Interviewer: The target is the FAD assembly factor SdhE from Alphaproteobacteria, with this sequence: MCFSSFQWKVTSMSDQGYNPHKDINLEDRRRRLLFRAWHRGIKELDLIFGNFVEANKDSFSNADCEWFEILFEEQDHEILGWVTKGIDVPEKFQGEMMDRLQKLDFMTLKAK

The starting minibinder is: MSEEERERERIRRRLARDRPRQARLLRRFVEIPPEEVSDSMVAIYFTAFVNNPGLYDEFERYA

Predicted complex (target, then binder):
């Protein structure tokens, strides 16, 4: 099994506009977000955010990461209610990212 | 209505018709003790199955 291919870094790609400090900070930010996503403390949110962030973090901008960081400061039961459409989503979290979360089509049948 | 929409509606009806059985089977999948799979967890996977028919097909193979 070739696990190194999923961790293959962008270093094999020439990126002339690449800012090493910016990308190091963003990559570290994404990695921290992934850890927080898997360690919410209730299994529902672990599975929702862990699967979502794992599948998508390589495309997250700083703004995407910030959105989740702000969201994660809210109460987990409220967050769960928003994602499952049991409670109306506050205006500040409405948008494309919440819409994607609410589809839940990224869930898997294997716990990670 | 589209074929995708008919398939989603078919999955919804299946899950609603036999919810106790579907929930019992799901509890064995998620690698947590069956008594710890909440009603919220069931609702989450119900939504996932409707929006990801491939995931529902995978789940149904254990039925």
């Amino acid at each position: 099994m070739c696990f190194s291919s999923f961790q293959w870094k962008v270093t094999s790609m020439s990126d002339q506009g690449y800012n090493p400090h910016k990308d190091i900070n963003l990559e570290d930010r994404r990695r921290r977000l992934l850890f927080r996503a898997w360690h919410r403390g209730i299994k529902e949110l672990d599975l929702i955010f862990g699967n979502f962030v794992e599948a998508n973090k390589d495309s997250f901008s700083n703004a995407d990461c910030e959105w989740f960081e702000i969201l994660f400061e809210e109460q987990d039961h409220e967050i769960l209610g928003w994602v499952t459409k049991g409670i109306d989503v506050p205006e500040k979290f409405q948008g494309e990212m919440m819409d994607r979360l609410q589809k839940l089509d990224f869930m898997t049948l294997k716990a990670k | 209505m589209s074929e995708e929409e008919r398939e989603r509606e078919r999955i919804r009806r299946r899950l609603a018709r036999d919810r106790p059985r579907q929930a019992r089977l799901l509890r064995r999948f998620v690698e947590i003790p069956p008594e710890e799979v909440s009603d919220s967890m069931v609702a989450i996977y119900f939504t996932a199955f409707v929006n990801n028919p491939g995931l529902y097909d995978e789940f149904e193979r254990y039925a």

Designer: All structures and outcomes here come from computational predictions of the interface, not from measurements.

Interviewer: The first step is A48L, in the binder's third helix, where Ala48 rests against the target's Leu104 and Met107. What happens?

Designer: Predicted binding is sharply reduced, and the binder has no reliable placement. Leucine probably needs more room than this hydrophobic spot offers.

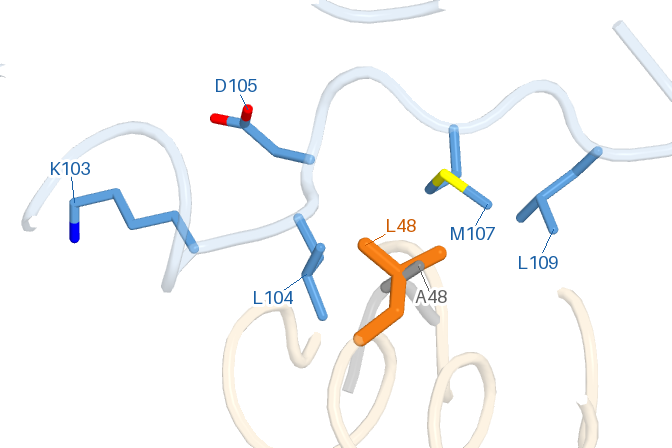
A48L near the target's Leu104 and Met107, with the old side chain gray, the new one orange and target residues blue. Only one of the repeated predictions is pictured each time, with dashes for its possible hydrogen bonds; the text follows the consensus of the predictions, so the two can differ.

Interviewer: In the same helix, Phe49 lies against the target's Leu109. What about F49Y?

Designer: Predicted binding is essentially unchanged, so Phe49 stays. Tyrosine only grazes Leu109, and its hydroxyl appears to be tolerated without adding anything.

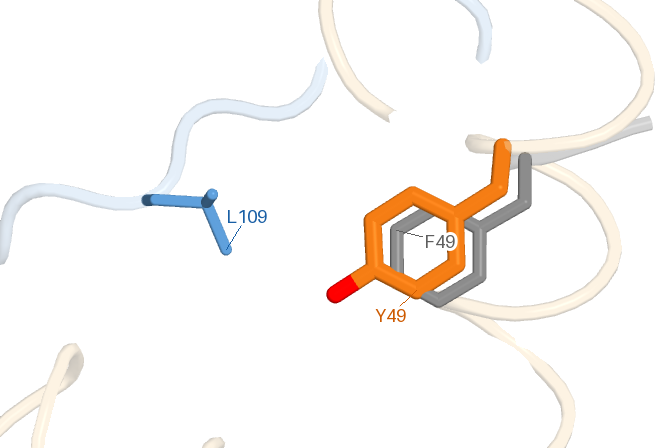
F49Y beside the target's Leu109.

Interviewer: Binder Ser40, also in that helix, touches the target's Glu44. How does S40K fare?

Designer: The modelled interface deteriorates badly, leaving no trustworthy arrangement to inspect. Lysine might seem a natural partner for glutamate, but its length may be hard to accommodate here.

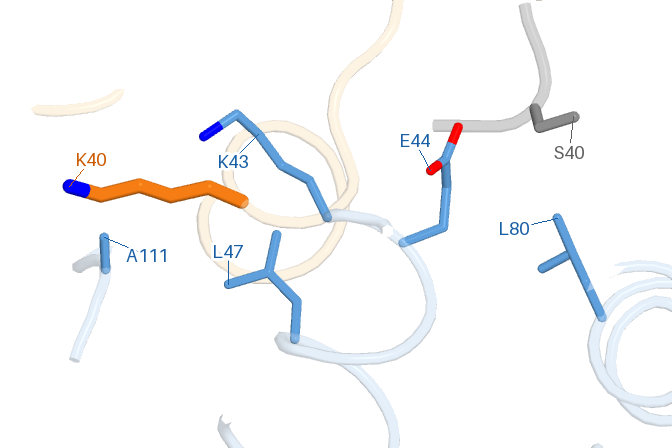
S40K laid onto the earlier design's pose, near the target's Lys43 and Glu44.

Interviewer: A48E returns to the binder alanine beside the target's Leu104 and Met107. What does glutamate do?

Designer: It greatly reduces predicted binding, again with no dependable pose. Burying a charge is costly, but since leucine also fares badly, size is the likely shared problem.

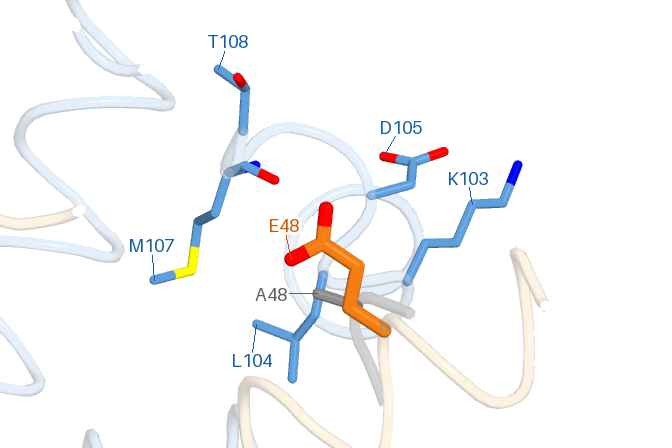
A48E with the target's Leu104, Asp105 and Met107.

Interviewer: Met41, in the binder's third helix, contacts the target's Lys43, Glu44 and Leu47. What comes of M41L?

Designer: Predicted binding is improved, and this becomes the working design. Leucine keeps Glu44 and Leu47 but leaves Lys43. Being shorter and less flexible, it may settle against this target helix more easily.

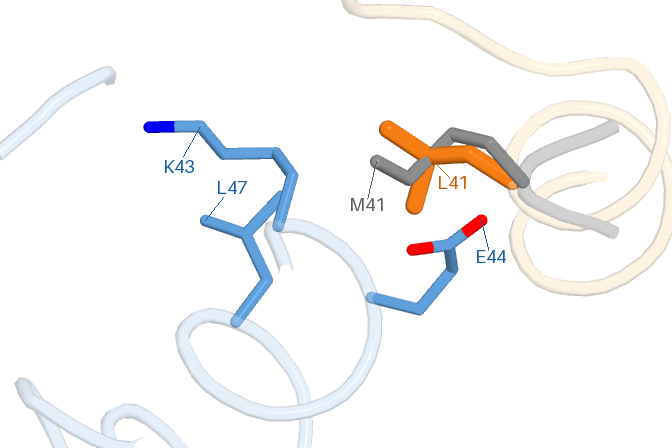
M41L against the target's Lys43, Glu44 and Leu47.

Interviewer: One turn along, binder Ile44 reaches the target's Glu44, Ile48, Thr84, Leu104 and Met107. And with I44Y?

Designer: The modelled interface deteriorates severely. Tyrosine loses Met107, and binder Ser40 loses its contact with target Glu44, although binder Phe29 gains a backbone hydrogen bond to target Lys110. The large ring probably fits this mostly hydrophobic site poorly and shifts the binder.

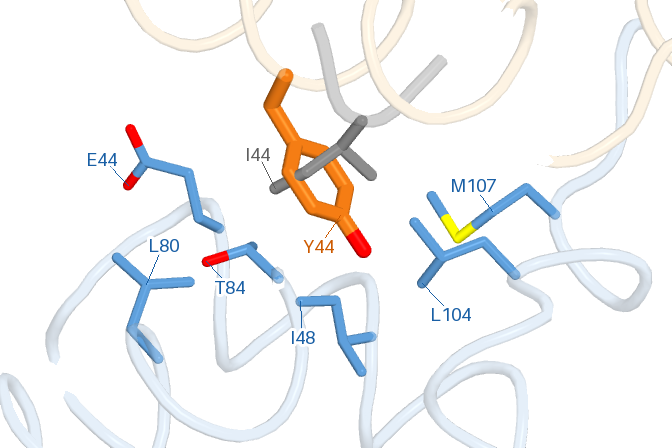
I44Y among the target's Glu44, Ile48, Thr84, Leu104 and Met107.

Interviewer: In the binder's second helix, Phe29 leans on the target's Leu109. What does F29L do?

Designer: It improves predicted binding and joins the working design. Leucine only brushes Leu109, so the contacts don't explain the gain.

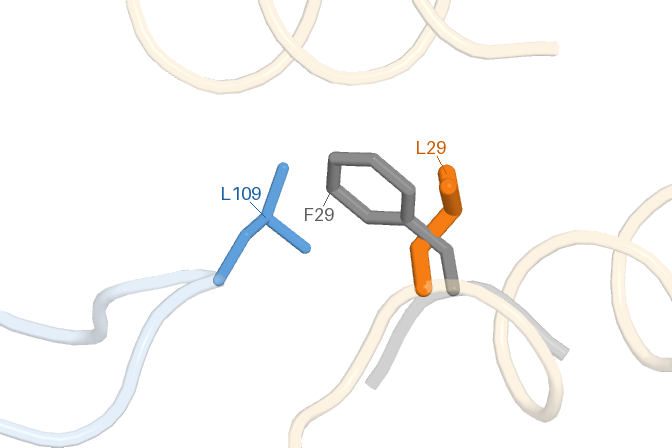
F29L beside the target's Leu109.

Interviewer: Ser38, in a binder loop, hydrogen-bonds to the target's Glu44. How about S38R?

Designer: Predicted binding is greatly reduced. Arginine forms a salt bridge with Glu44, but one that the working design has between binder Glu36 and target Lys43 disappears. The long side chain may disturb a polar arrangement that serine fits neatly.

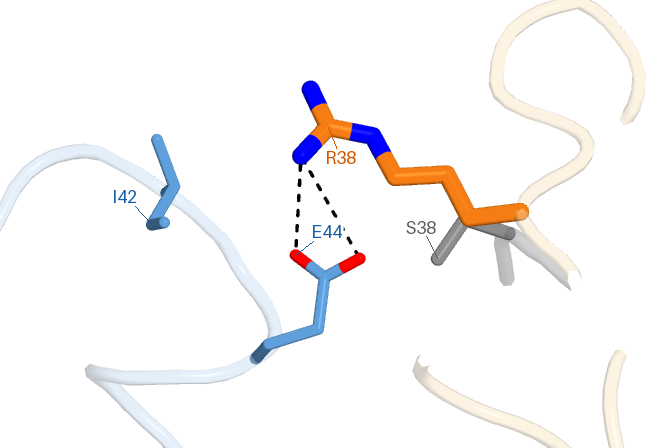
S38R near the target's Ile42 and Glu44.

Interviewer: In that loop, Glu31 now touches the target's Lys110. What follows from E31G?

Designer: The modelled interface improves, and the edit is carried forward. Glycine hardly meets Lys110, but binder Leu29 gains a backbone-to-backbone hydrogen bond with it, and binder Tyr62 reaches target Ala111. Glycine's flexibility may let the target's tail lie closer.

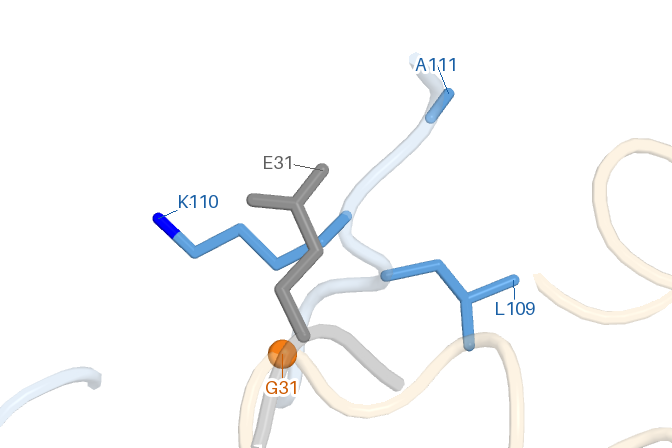
E31G alongside the target's Leu109, Lys110 and Ala111.

Interviewer: Its binder neighbour Val30 only skims the target's Leu47 and Lys110. What about V30Q?

Designer: There is a large reduction in predicted binding. Glutamine makes only glancing contacts, and the losses include binder Leu29's backbone bond and binder Glu36's salt bridge. The compact, nonpolar valine may help hold the loop in shape.

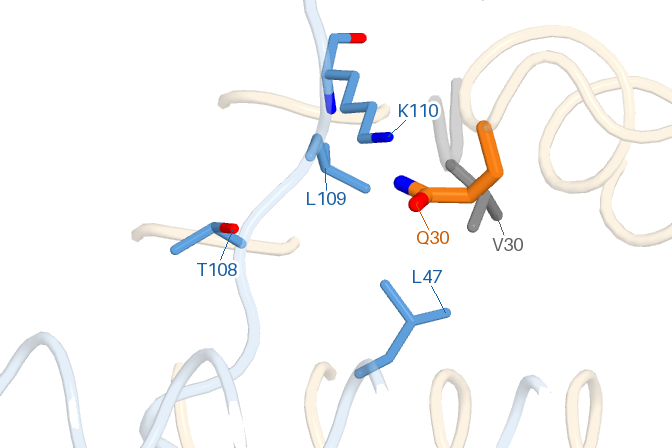
V30Q with the target's Leu47, Thr108, Leu109 and Lys110.

Interviewer: I44V revisits the binder isoleucine surrounded by the target's Glu44, Ile48, Thr84, Leu104 and Met107. What is the result?

Designer: Predicted binding stays about level, and Ile44 remains. Valine keeps Ile48, Leu104 and Met107, which suggests that these hydrophobic partners matter most.

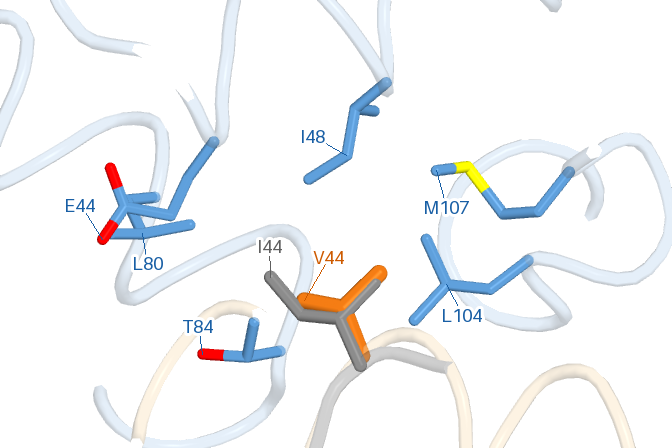
I44V among the target's Ile48, Thr84, Leu104 and Met107.

Interviewer: Binder Leu41 sits against the target's Glu44 and Leu47. How does L41F compare?

Designer: The modelled interface deteriorates, so leucine stays. Phenylalanine adds target Lys43, which methionine also touched, and binder Ser40 switches to hydrogen-bonding with Glu44. Fit seems to matter more here than reach.

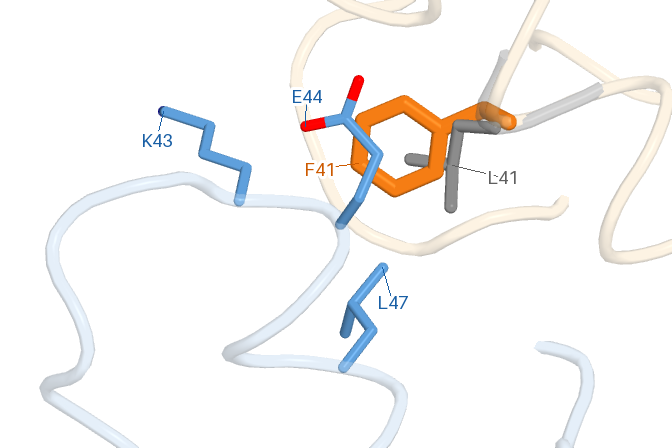
L41F against the target's Lys43, Glu44 and Leu47.

Interviewer: Tyr62, in the binder's fourth helix, contacts the target's Ala111. What does Y62F change?

Designer: Predicted binding is much the same, and the edit isn't kept. The ring still meets Ala111, so the hydroxyl looks dispensable.

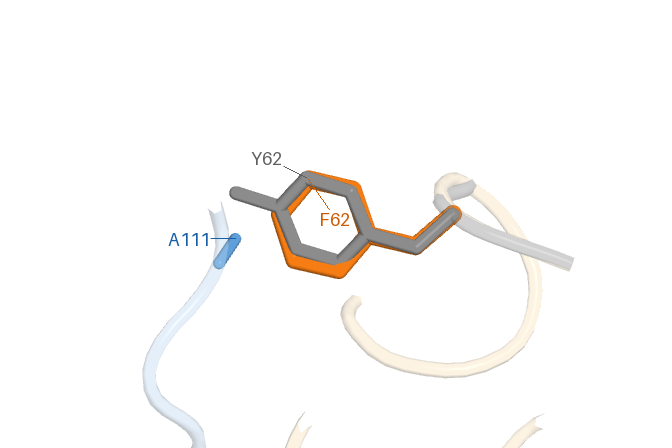
Y62F beside the target's Ala111.

Interviewer: In the binder's third helix, Tyr45 lies along the target's Met107, Thr108 and Leu109 and hydrogen-bonds to the Thr108 backbone. And Y45F?

Designer: That leaves predicted binding about unchanged, and Tyr45 stays. Phenylalanine loses Thr108 and the hydrogen bond but keeps Met107 and Leu109. The ring probably does most of the work, as a hydrogen bond can add little when it replaces one to water.

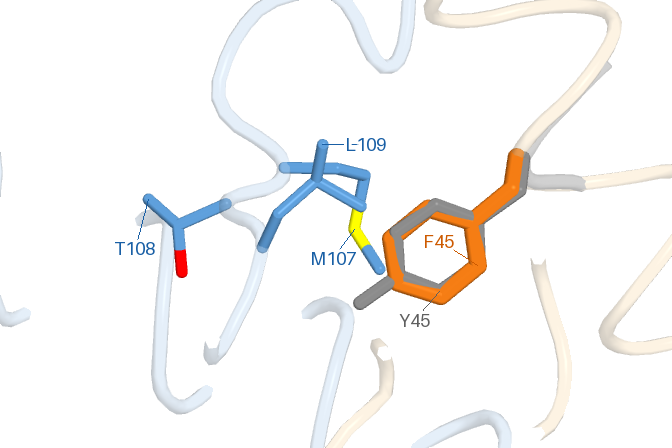
Y45F along the target's Met107, Thr108 and Leu109.

Interviewer: Binder loop residue Glu36 has that salt bridge to the target's Lys43. What happens with E36D?

Designer: There is no appreciable change in predicted binding, so Glu36 is retained. The shorter aspartate makes no lasting contact with the target, suggesting that the bridge contributes little and that its loss alone doesn't explain the earlier drops.

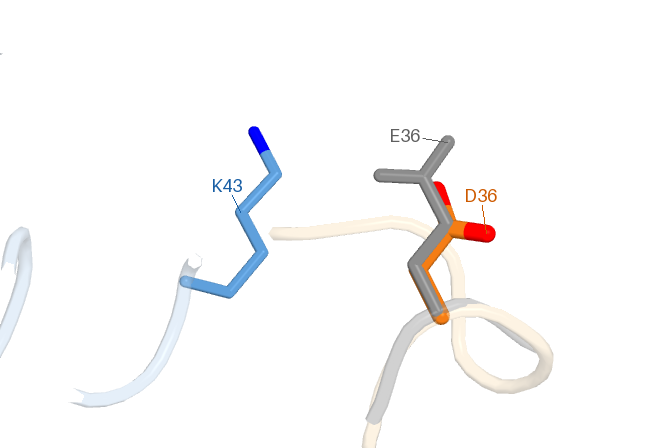
E36D near the target's Lys43.

Interviewer: Leu26, in the binder's second helix, is just within reach of the target's Leu109. How does L26K do?

Designer: Predicted binding is strongly reduced. Lysine finds no stable partner on the target. Binder Leu29's backbone bond gives way to one between binder Val30 and target Leu109, and binder Tyr62 leaves target Ala111. Leu26 may support the binder's own hydrophobic packing, which a charge would upset.

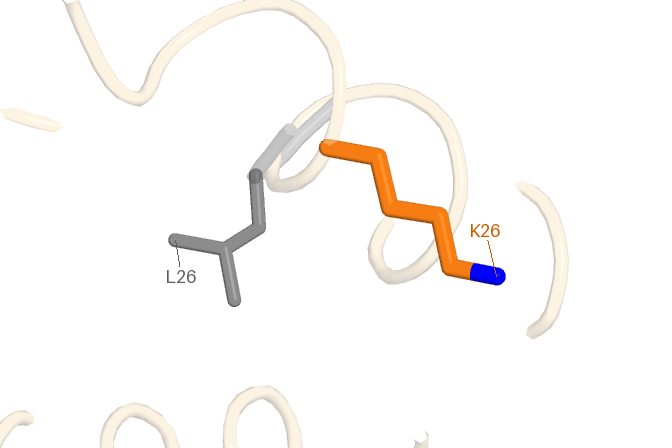
L26K with the old binder laid onto the new pose and no target residue close enough to be drawn.

Interviewer: Phe59, in the binder's fourth helix, now lightly touches the target's Leu109. What about F59W?

Designer: The modelled interface deteriorates markedly. Tryptophan touches Leu109 just as lightly, while binder Glu36 and Tyr62 lose their partners. The bigger ring perhaps nudges the binder's helices out of position.

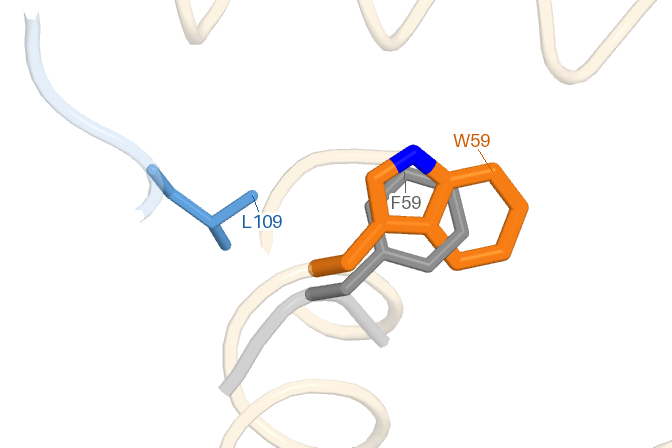
F59W beside the target's Leu109.

Interviewer: Binder Leu29 hydrogen-bonds through its backbone to the target's Lys110. What does L29Y bring?

Designer: Predicted binding holds roughly steady, and Leu29 stays. Tyrosine keeps the bond, which needs no particular side chain. With a ring tolerated here, leucine's earlier advantage over phenylalanine can't simply be put down to size.

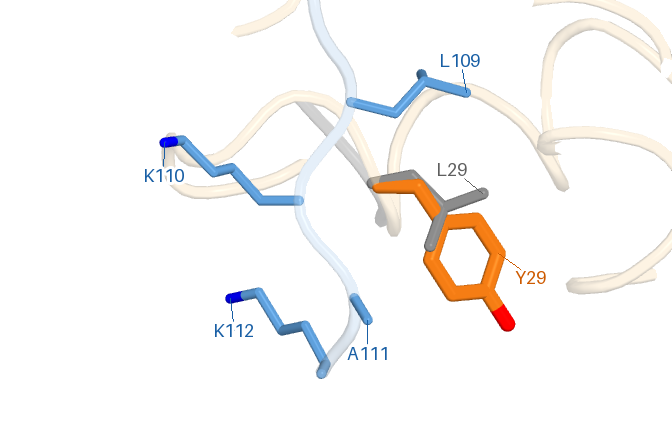
L29Y with the target's Leu109, Lys110, Ala111 and Lys112.

Interviewer: Which design comes out best overall?

Designer: The one carrying F29L/E31G/M41L, whose predicted binding is greatly improved over the start: MSEEERERERIRRRLARDRPRQARLLRRLVGIPPEEVSDSLVAIYFTAFVNNPGLYDEFERYA

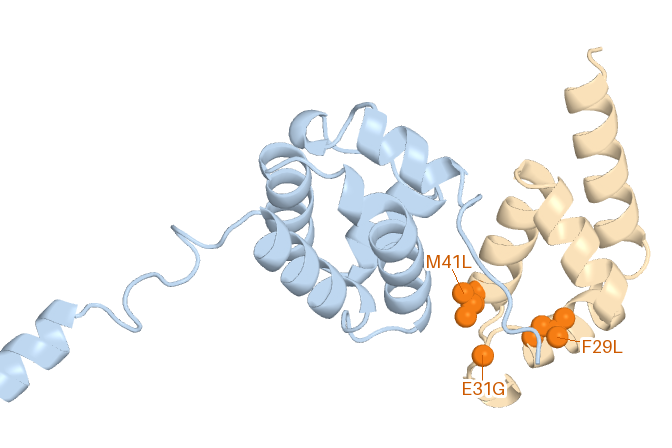
The whole final complex, with the target pale blue, the binder pale orange and side chains that differ from the start as orange spheres.

Interviewer: So what does this target want from a binder?

Designer: The predictions favor a closely fitting hydrophobic face on the binder's third helix. That means leucine at 41 against target Glu44 and Leu47, isoleucine or valine at 44 against target Ile48, Leu104 and Met107, and a small alanine at 48. Either phenylalanine or tyrosine serves at 45 and 49, near target Leu109. Binder Asn51 and Asn52 hydrogen-bond to the target's backbone and binder Leu55 lies along its tail, though no step tests them.

Around that face, they favor serines at binder positions 38 and 40, glycine at 31, and keeping Leu26, Val30 and Phe59 despite their faint target contacts. The hydroxyls of binder Tyr45 and Tyr62 and the Glu36 salt bridge each look optional. They disfavor extra bulk at binder positions 41, 44, 48 and 59, lysine at 26, glutamine at 30, and long, positive side chains beside target Glu44, however attractive the charge pairing looks.